Student: The target is a cytochrome c5 family protein from Spongiibacter pelagi: MSSAVVNTAQANNLPSTKQFPADPDLKALYTQSCYSCHAMGTGGAPRTGSAKDWQPRFEQGINTLLDHTIQGFKGMPPLGMCMDCGEEEFLALIEFMGGSAATAGE

The starting antibody Fv, numbered sequentially along each chain, is: VH: EVQLQQSGPELVKPGASVKVSCKASGYKFDKGPLYWVKQSHGKSLEWIGYIFGSKDITSYNQKFKGKATLTVDKSSSTAFMHLNSLTSEDSAVYYCARLSKREDSNSSYWGQGTSVTVSS VL: DIVLTQSPASLAVSLGQRATISCKASQSVSFFGVDNLNWYQQKPGQPPKLLIYALDPLASAIPARFSGSGSGTDFTLNIHPVQEEDAATYYCQQKLGVQMTFGGGTKLEIK

Predicted structure:
């Protein structure tokens, strides 16, 4: 289950707009859905690879993040506009965008 | 093997209701969205909505709000679409479908379709 | 909603010739170098069958006589050489918008 993570984003030298999953399938899902908001932090969306943005979200728990992604939350539409994503894909995308926050202690 | 098996054809009177079933096998059907699609005779395909079974979350095309209700029974791996207050405009073939990742061919899975005919 | 307009609505093509089907989108379906435009084939009494995804890659077991091309808002499905089993209705589909949409369909008949 946890091995579904392909890569975590890094916030050190690259801006969120230039960070992409290494796995081609996950990259495609990310670019056609999550990128439009999470690359630039649109509407308060936590930015890809920003530990500052993502740390408070991971403190809520991965199941809460998953529920918010599937049902929609504040400015994020249901499914995050990923019509092809199930739970496994969403978990991988959340872990990618969370960067170091996703790997802290868990 | 992934399969979506739908219930058989329905011939119903205007004003009645119908419940179409879609039984999934070969995958965890409730861990992703299951879509329902309408195809009227001689016309294109329209998305009705989806249900994400594990979270009991539904989303509907605005055109079908109030007409269609999507549910699942996780224990039997079966999704249902209920259509109410049927009119002749509801006569169509209805499909359930699971969209897959865009990688690799044969990644979308469709039921065989259920014909609903509304006649006086 | 992204509206997909197919043309022609129907065409008849002699065996061995080329069939060309157009799909025009009301908005670009191109995103970061990926054109999110699929093509489906549907024969009577059957569910739609995926032919081409993301512009031009062929789905599994789809013969090379099918090809997709285009960009942004203008897309084309080509079938060459047309064979008897290609008689069907063809739909384009986009998966970039909040709500997936299909084109109106193009019926291909073999003369």
């Amino acid at each position: 289950m946890s091995s579904a993570v392909v890569n975590t984003a890094q916030a050190n030298n690259l801006p969120s707009t230039k960070q992409f999953p290494a796995d081609p399938d996950l990259k495609a899902l990310y670019t056609q859905s999550c990128y439009s908001c999470h690359a630039m932090g649109t509407g308060g969306a936590p930015r890809t690879g920003s530990a500052k943005d993502w740390q408070p979200r991971f403190e809520q728990g991965i199941n809460t993040l998953l529920d918010h992604t599937i049902q929609g939350f504040k400015g994020m539409p249901p499914l995050g506009m990923c019509m092809d994503c199930g739970e496994e894909e969403f978990l991988a995308l959340i872990e990618f965008m969370g960067g170091s926050a996703a790997t802290a202690g868990e | 093997e992934v399969q979506l098996q739908q219930s058989g054809p329905e011939l119903v009177k205007p004003g009645a209701s119908v419940k179409v079933s879609c039984k999934a096998s070969g995958y965890k059907f409730d861990k992703g969205p299951l879509y329902w699609v309408k195809q009227s005779h001689g016309k294109s395909l329209e998305w009705i909505g989806y249900i994400f079974g594990s979270k009991d979350i539904t989303s509907y095309n605005q055109k079908f709000k109030g007409k269609a209700t999507l549910t699942v029974d996780k224990s039997s791996s079966t999704a249902f679409m209920h259509l109410n207050s049927l009119t002749s405009e509801d006569s169509a073939v209805y499909y359930c479908a699971r969209l897959s990742k865009r990688e690799d061919s044969n990644s979308s899975y469709w039921g065989q379709g259920t014909s609903v005919t509304v006649s006086s | 909603d992204i509206v997909l307009t197919q043309s022609p609505a129907s065409l008849a093509v002699s065996l061995g010739q080329r069939a060309t089907i157009s799909c025009k989108a009301s908005q670009s379906v191109s995103f970061f170098g990926v054109d999110n435009l699929n093509w489906y084939q549907q024969k009577p009494g059957q569910p739609p069958k995926l032919l081409i995804y993301a512009l031009d890659p062929l789905a599994s077991a789809i013969p090379a006589r099918f090809s997709g091309s285009g960009s942004g808002t203008d897309f084309t499905l080509n079938i060459h050489p047309v064979q008897e089993e290609d008689a069907a209705t063809y739909y384009c589909q986009q998966k970039l918008g909040v709500q997936m949409t299909f084109g109106g369909g193009t019926k291909l008949e073999i003369k």

All structures and binding effects here come from computation rather than measurement.

The first step changes heavy phenylalanine 52 to valine, heavy lysine 101 to tyrosine and light asparagine 36 to serine. Heavy Phe52 rests against target Ile70, Leu79, Gly86, Glu87 and Phe90; the others graze the target. Would binding be weaker or stronger?

Tutor: Much weaker, the prediction says. No reliable complex emerges, perhaps because valine cannot fill the ring's largely hydrophobic site.

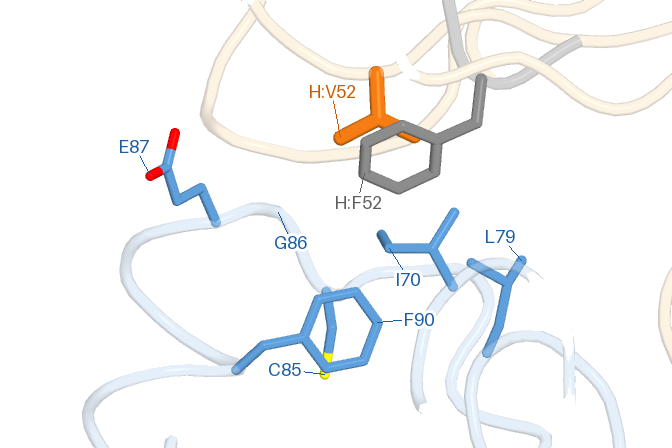
Heavy phenylalanine 52 to valine near target Ile70, Leu79 and Phe90, with the old side chain gray, new orange and target blue. The close-ups each come from a single predicted structure, whose polar contacts are dashed; the text goes by what most predictions agree on, which may be fewer bonds.

Student: Evaluate light phenylalanine 32 to methionine, valine 98 to phenylalanine and methionine 100 to isoleucine. Light Phe32 has no stable partner, Val98 brushes target Met83, and Met100 presses against it.

Tutor: Predicted affinity hardly changes. Light Met32 reaches target Thr31 and Tyr35 while light Ile100 loosens on target Met83, possibly an even trade.

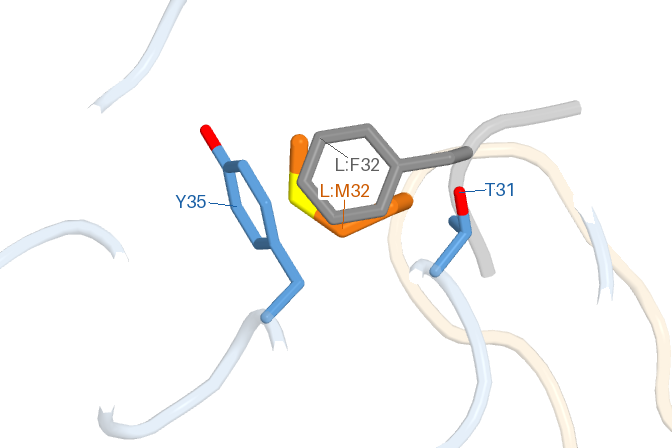
Light phenylalanine 32 to methionine, with target Thr31 and Tyr35.

Student: Is binding preserved with heavy lysine 101 to tyrosine and light valine 34 to tyrosine? The lysine skims target Asp84 and Glu89; the valine makes no lasting contact.

Tutor: Yes, essentially, in the model. Heavy Tyr101 meets target Asp84 and light Tyr34 meets target Thr31 and Gln32, without evident benefit.

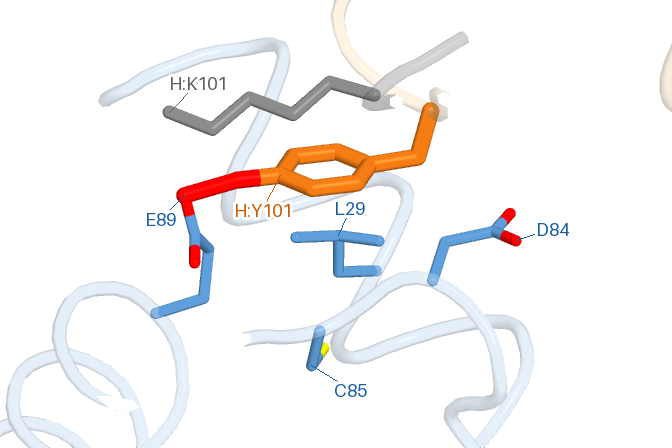
Heavy lysine 101 to tyrosine, with target Asp84 and Glu89.

Student: Do heavy glutamate 103 to glycine, light asparagine 36 to lysine and light glycine 97 to glutamine improve or worsen binding? The originals graze target Asp25, Gln32 and Met81, respectively.

Tutor: They improve predicted binding and become the baseline. Heavy Gly103 forms a backbone-to-backbone hydrogen bond with target Asp84, and light Lys36 bonds to target Gln32's backbone. Removing a negative charge near target aspartates may also help.

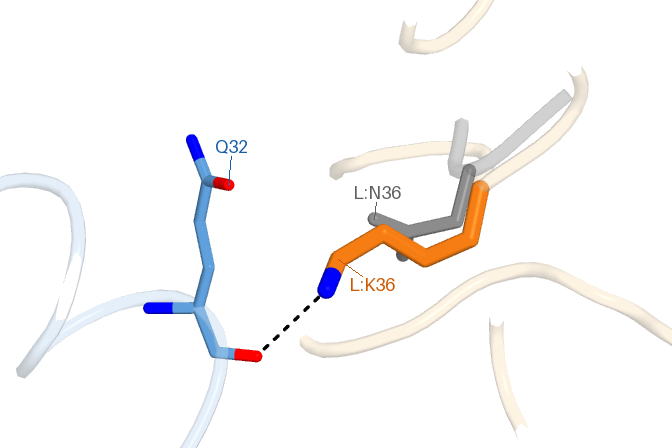
Light asparagine 36 to lysine beside target Gln32, with the old binder overlaid on the new pose.

Student: Now take heavy tyrosine 35 to isoleucine, heavy serine 54 to tyrosine and light phenylalanine 31 to histidine. Heavy Tyr35 hydrogen-bonds to target Met83's backbone, and heavy Ser54 to target Glu87; light Phe31 touches target Gln32, Ser33, Ser36 and Met81. Weaker or stronger?

Tutor: Weaker, as modelled. Heavy Tyr54 bonds to target Asp67 and light His31 to the target backbone, but both original bonds disappear. Heavy Ile35 scarcely reaches target Met83, suggesting that position needs a larger residue.

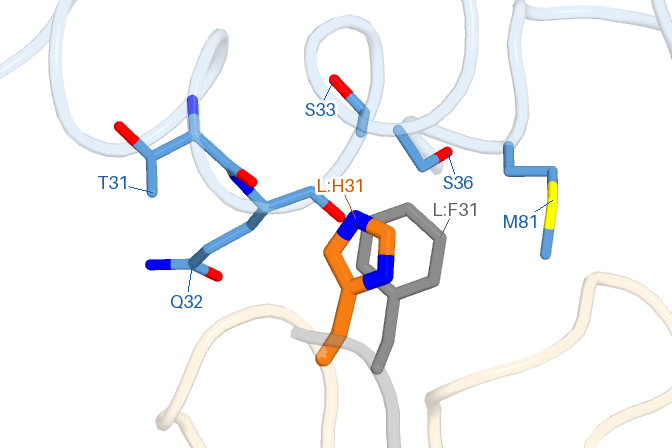
Light phenylalanine 31 to histidine, with target Thr31, Gln32 and Met81.

Student: Evaluate heavy phenylalanine 52 to histidine, at the target's Ile70–Phe90 patch, with light leucine 96 to valine, against target Met81.

Tutor: Predicted affinity falls sharply, with no dependable pose. Histidine may be too small and polar for that patch, though valine could share the blame.

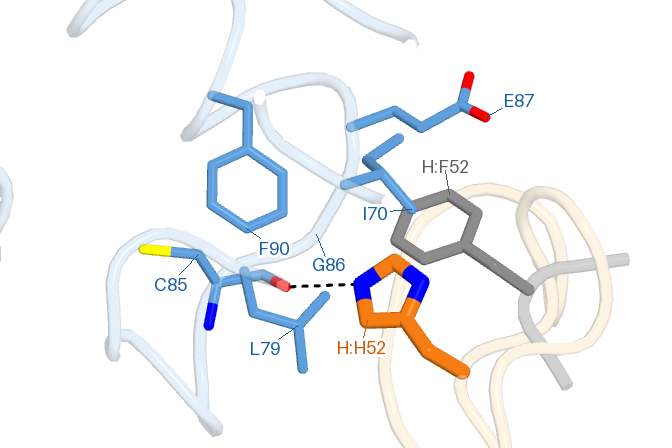
Heavy phenylalanine 52 to histidine, with target Ile70, Leu79 and Phe90.

Student: Does binding survive heavy glycine 103 to threonine, heavy aspartate 104 to asparagine and light phenylalanine 31 to arginine? The glycine bonds to target Asp84, the aspartate brushes it, and the ring touches target Gln32 and Met81.

Tutor: Yes, it is predicted to stay level. Heavy Thr103 trades the bond for contact with target Asp25, while light Arg31 bonds to target Gln32's backbone, perhaps compensating.

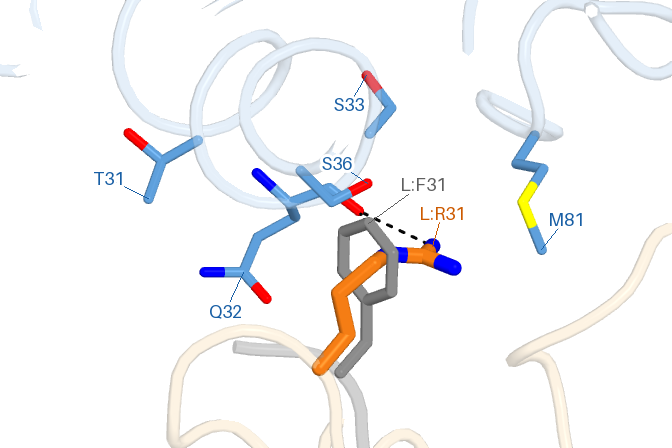
Light phenylalanine 31 to arginine, with target Gln32 and Met81.

Student: Do heavy tyrosine 35 to tryptophan, phenylalanine 52 to isoleucine and serine 100 to histidine help or hurt? They start against target Met83, the Ile70–Phe90 patch and Asp84, respectively.

Tutor: They hurt predicted binding. Heavy Trp35 and His100 keep their partners, but heavy Ile52 only skims the patch. Hydrophobicity alone seems insufficient there.

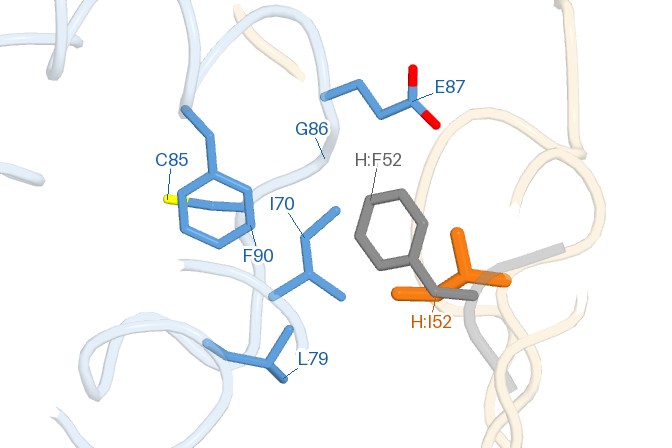
Heavy phenylalanine 52 to isoleucine, with target Ile70, Leu79 and Glu87.

Student: Consider heavy tyrosine 50 to tryptophan, heavy lysine 55 to isoleucine and light phenylalanine 32 to glutamine. The tyrosine hydrogen-bonds to target Ile70's backbone, the lysine forms a salt bridge with target Asp67, and the phenylalanine touches target Tyr35. Weaker or stronger?

Tutor: The model says weaker. All three still touch the target, but the hydrogen bond and salt bridge vanish, plausibly explaining the drop.

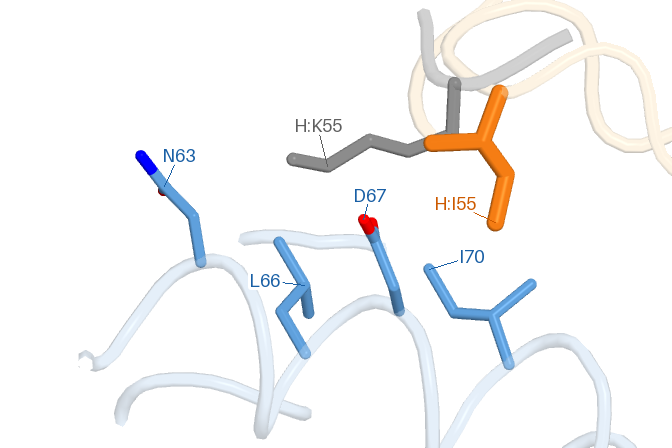
Heavy lysine 55 to isoleucine, with target Asp67 and Ile70.

Student: Evaluate heavy tyrosine 35 to tryptophan with heavy lysine 55 to arginine. The tyrosine bonds to target Met83; the lysine touches target Leu66 and pairs with Asp67.

Tutor: Predicted affinity increases, so both join the baseline. Heavy Trp35 meets target Leu79, while heavy Arg55 keeps the salt bridge and lies along target Asn63, Leu66 and Ile70. Broader coverage may outweigh the lost hydrogen bonds to target Met83 and Gln32.

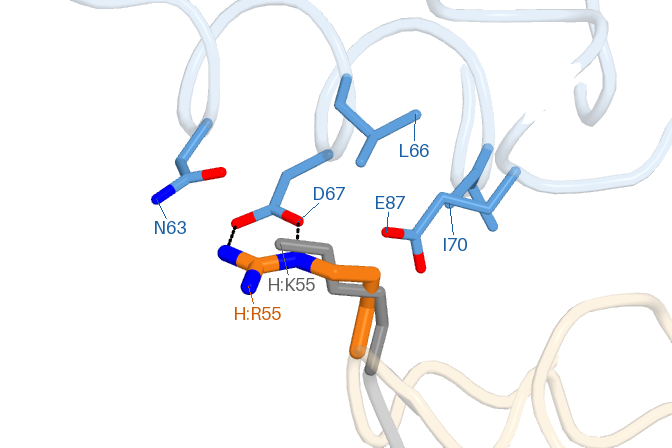
Heavy lysine 55 to arginine, with target Asn63, Leu66, Asp67 and Ile70.

Student: Is binding preserved with heavy tyrosine 50 to lysine, heavy phenylalanine 52 to leucine and light valine 98 to leucine? All touch target Leu79, and the tyrosine bonds to target Ile70.

Tutor: No, predicted binding collapses, leaving no trustworthy pose. Removing both rings and putting a charge beside hydrophobic residues is a likely cause.

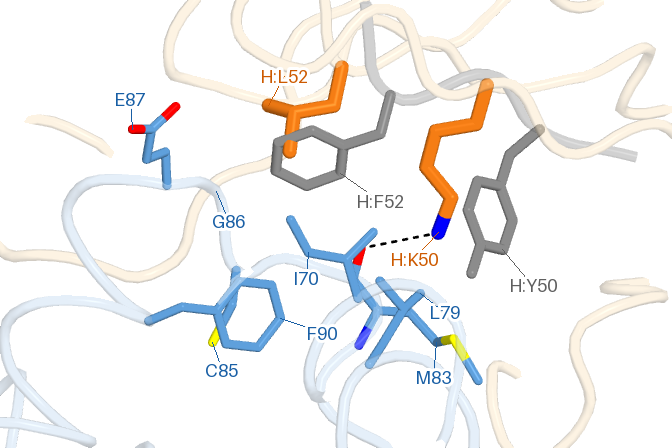
Heavy phenylalanine 52 to leucine and tyrosine 50 to lysine, with target Ile70, Leu79 and Phe90.

Student: Would heavy phenylalanine 52 to leucine, arginine 55 to lysine and glycine 103 to serine improve or worsen things? They currently engage the target's Ile70–Phe90 patch, Asp67 and Asp84, respectively.

Tutor: They greatly worsen predicted binding, and no pose is convincing. Earlier designs tolerate heavy Lys55 and other residues at heavy 103, so leucine is the main suspect.

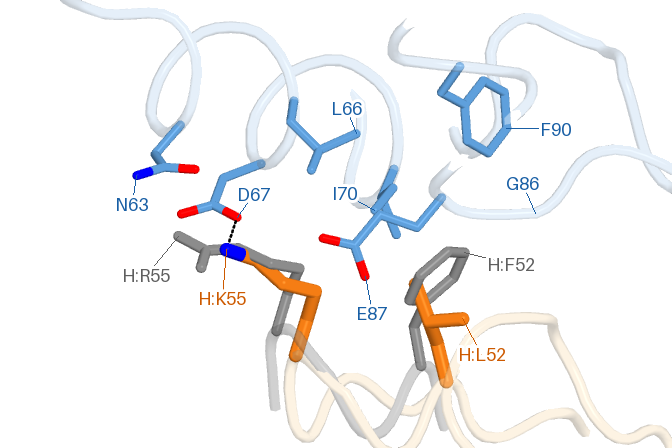
Heavy arginine 55 to lysine and phenylalanine 52 to leucine, with target Asp67, Ile70 and Phe90.

Student: Next come heavy serine 105 to glutamate, light leucine 96 to phenylalanine and light valine 98 to methionine. The serine bonds to target Asp84, the leucine touches target Met81, and the valine touches target Pro78, Leu79 and Met83. Weaker or stronger?

Tutor: Weaker, by prediction. Heavy Glu105 loses contact, perhaps repelled by target Asp84. Light Phe96 only grazes target Met81, and light Met98 keeps just target Pro78.

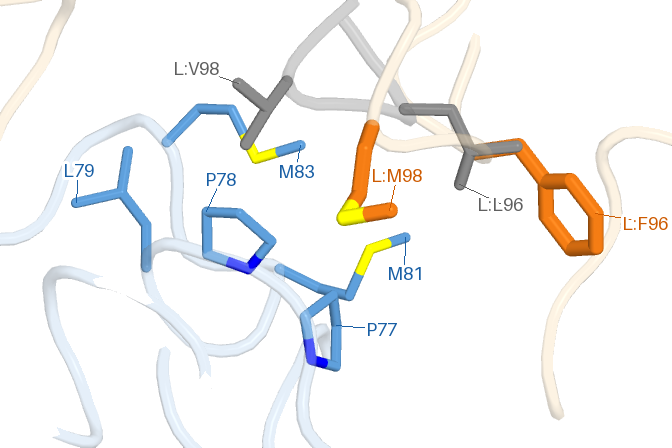
Light valine 98 to methionine and leucine 96 to phenylalanine, with target Pro78, Leu79, Met81 and Met83.

Student: Evaluate heavy glycine 32 to leucine, heavy tyrosine 50 to asparagine and light leucine 96 to phenylalanine. The glycine brushes target Gly86, the tyrosine holds target Ile70 and Leu79, and the leucine meets target Met81.

Tutor: Computed affinity drops steeply. Light Phe96 retains target Met81 and heavy Leu32 adds little, while heavy Asn50 disengages, probably being too short. Bonds to target Asp84's backbone also disappear.

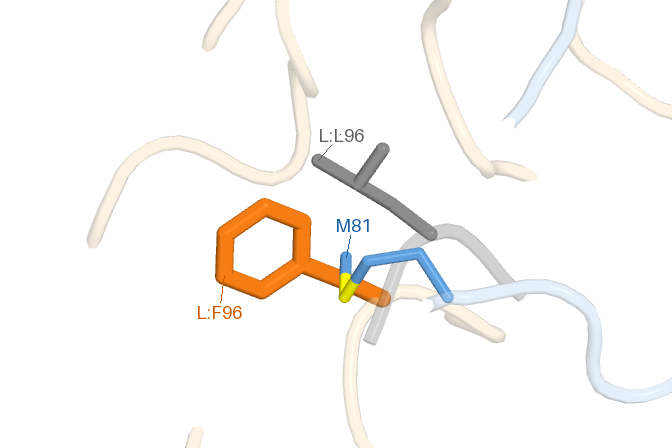
Light leucine 96 to phenylalanine, with target Met81.

Student: Is binding preserved with heavy glycine 103 to tryptophan, light leucine 96 to alanine and light glutamine 97 to glycine? The glycine bonds to target Asp84, the leucine touches target Met81, and the glutamine skims target Met83.

Tutor: No, the prediction is reduced binding. Heavy Trp103 reaches target Asp25, Leu29 and Glu89, apparently not enough to offset looser contact with target Asp84 and Met81.

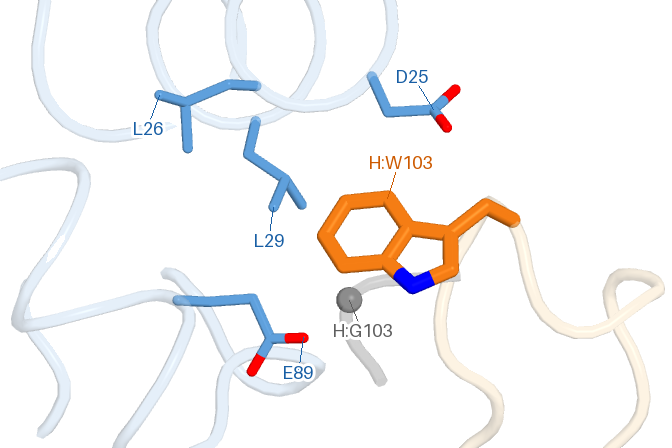
Heavy glycine 103 to tryptophan near target Asp25, Leu29 and Glu89, with the old binder overlaid on the new pose.

Student: Do heavy phenylalanine 52 to tryptophan and light phenylalanine 31 to methionine help or hurt? The former covers the target's Ile70–Phe90 patch; the latter touches target Gln32, Ser33, Ser36 and Met81.

Tutor: Neither; the prediction looks neutral. Heavy Trp52 keeps the patch and hydrogen-bonds to target Glu87, suggesting that a large aromatic ring is what matters. Light Met31 retains only target Met81.

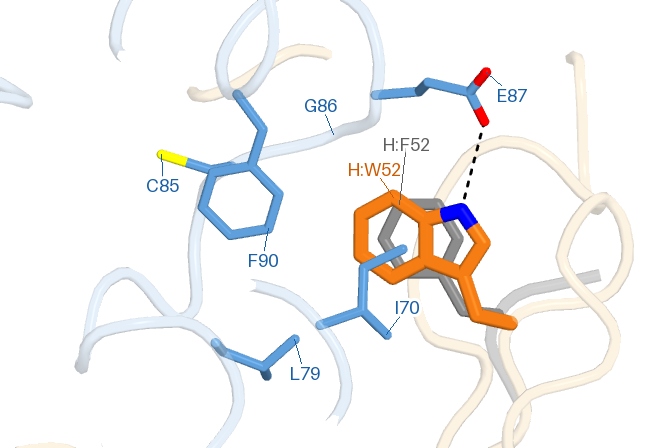
Heavy phenylalanine 52 to tryptophan, with target Ile70, Leu79, Glu87 and Phe90.

Student: Take heavy glycine 32 to tryptophan, heavy serine 100 to glycine and light phenylalanine 31 to valine. The glycine grazes target Gly86, the serine bonds to target Asp84's backbone, and the ring spans target Gln32 to Met81. Weaker or stronger?

Tutor: Stronger, the model predicts, making this the baseline. Heavy Trp32 covers target Cys85 and Gly86, and heavy Trp35 gains target Met83. That packing may outweigh the lost bonds to target Asp84's backbone and light Val31's smaller footprint, though no edit is isolated.

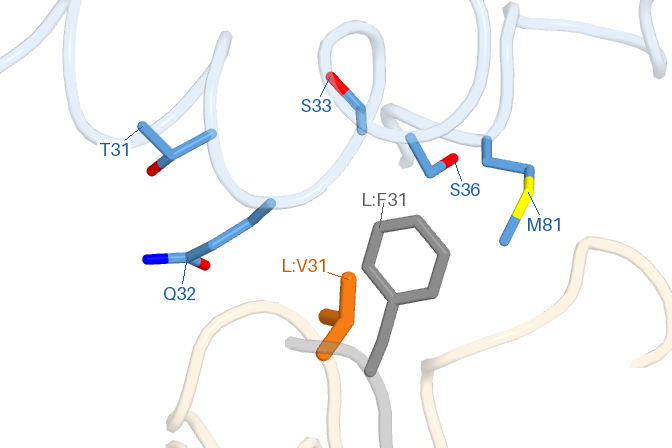
Light phenylalanine 31 to valine, with target Gln32 and Met81.

Student: Which design is best overall, and what does this target want?

Tutor: That last baseline, predicted to bind far better than the start: VH: EVQLQQSGPELVKPGASVKVSCKASGYKFDKWPLWWVKQSHGKSLEWIGYIFGSRDITSYNQKFKGKATLTVDKSSSTAFMHLNSLTSEDSAVYYCARLGKRGDSNSSYWGQGTSVTVSS VL: DIVLTQSPASLAVSLGQRATISCKASQSVSVFGVDKLNWYQQKPGQPPKLLIYALDPLASAIPARFSGSGSGTDFTLNIHPVQEEDAATYYCQQKLQVQMTFGGGTKLEIK

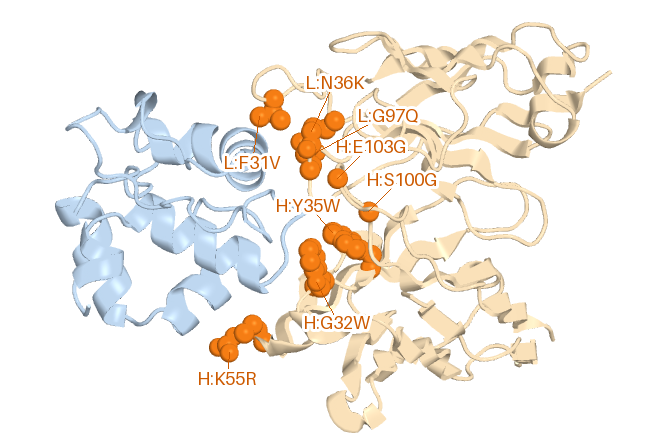
The final complex, with target pale blue, binder pale orange and changed side chains as orange spheres.

The predictions favor a large aromatic at heavy 52, against target Ile70 and Phe90, and tyrosine at heavy 50 to bond with target Ile70's backbone. The best design puts tryptophans at heavy 32 and 35, over target Cys85, Gly86, Leu79 and Met83, with light Leu96 on target Met81 and light Val98 on target Pro78, Leu79 and Met83. Positive charges meet the surrounding acids: heavy Lys31 with target Glu87, heavy Arg55 with target Asp67, and light Lys95 with target Asp84. Light 31 appears tolerant.

Although the evidence comes from combined edits, the predictions argue against aliphatic residues or histidine at heavy 52, replacing heavy Tyr50, removing the charge at heavy 55, and adding an acid beside target Asp84.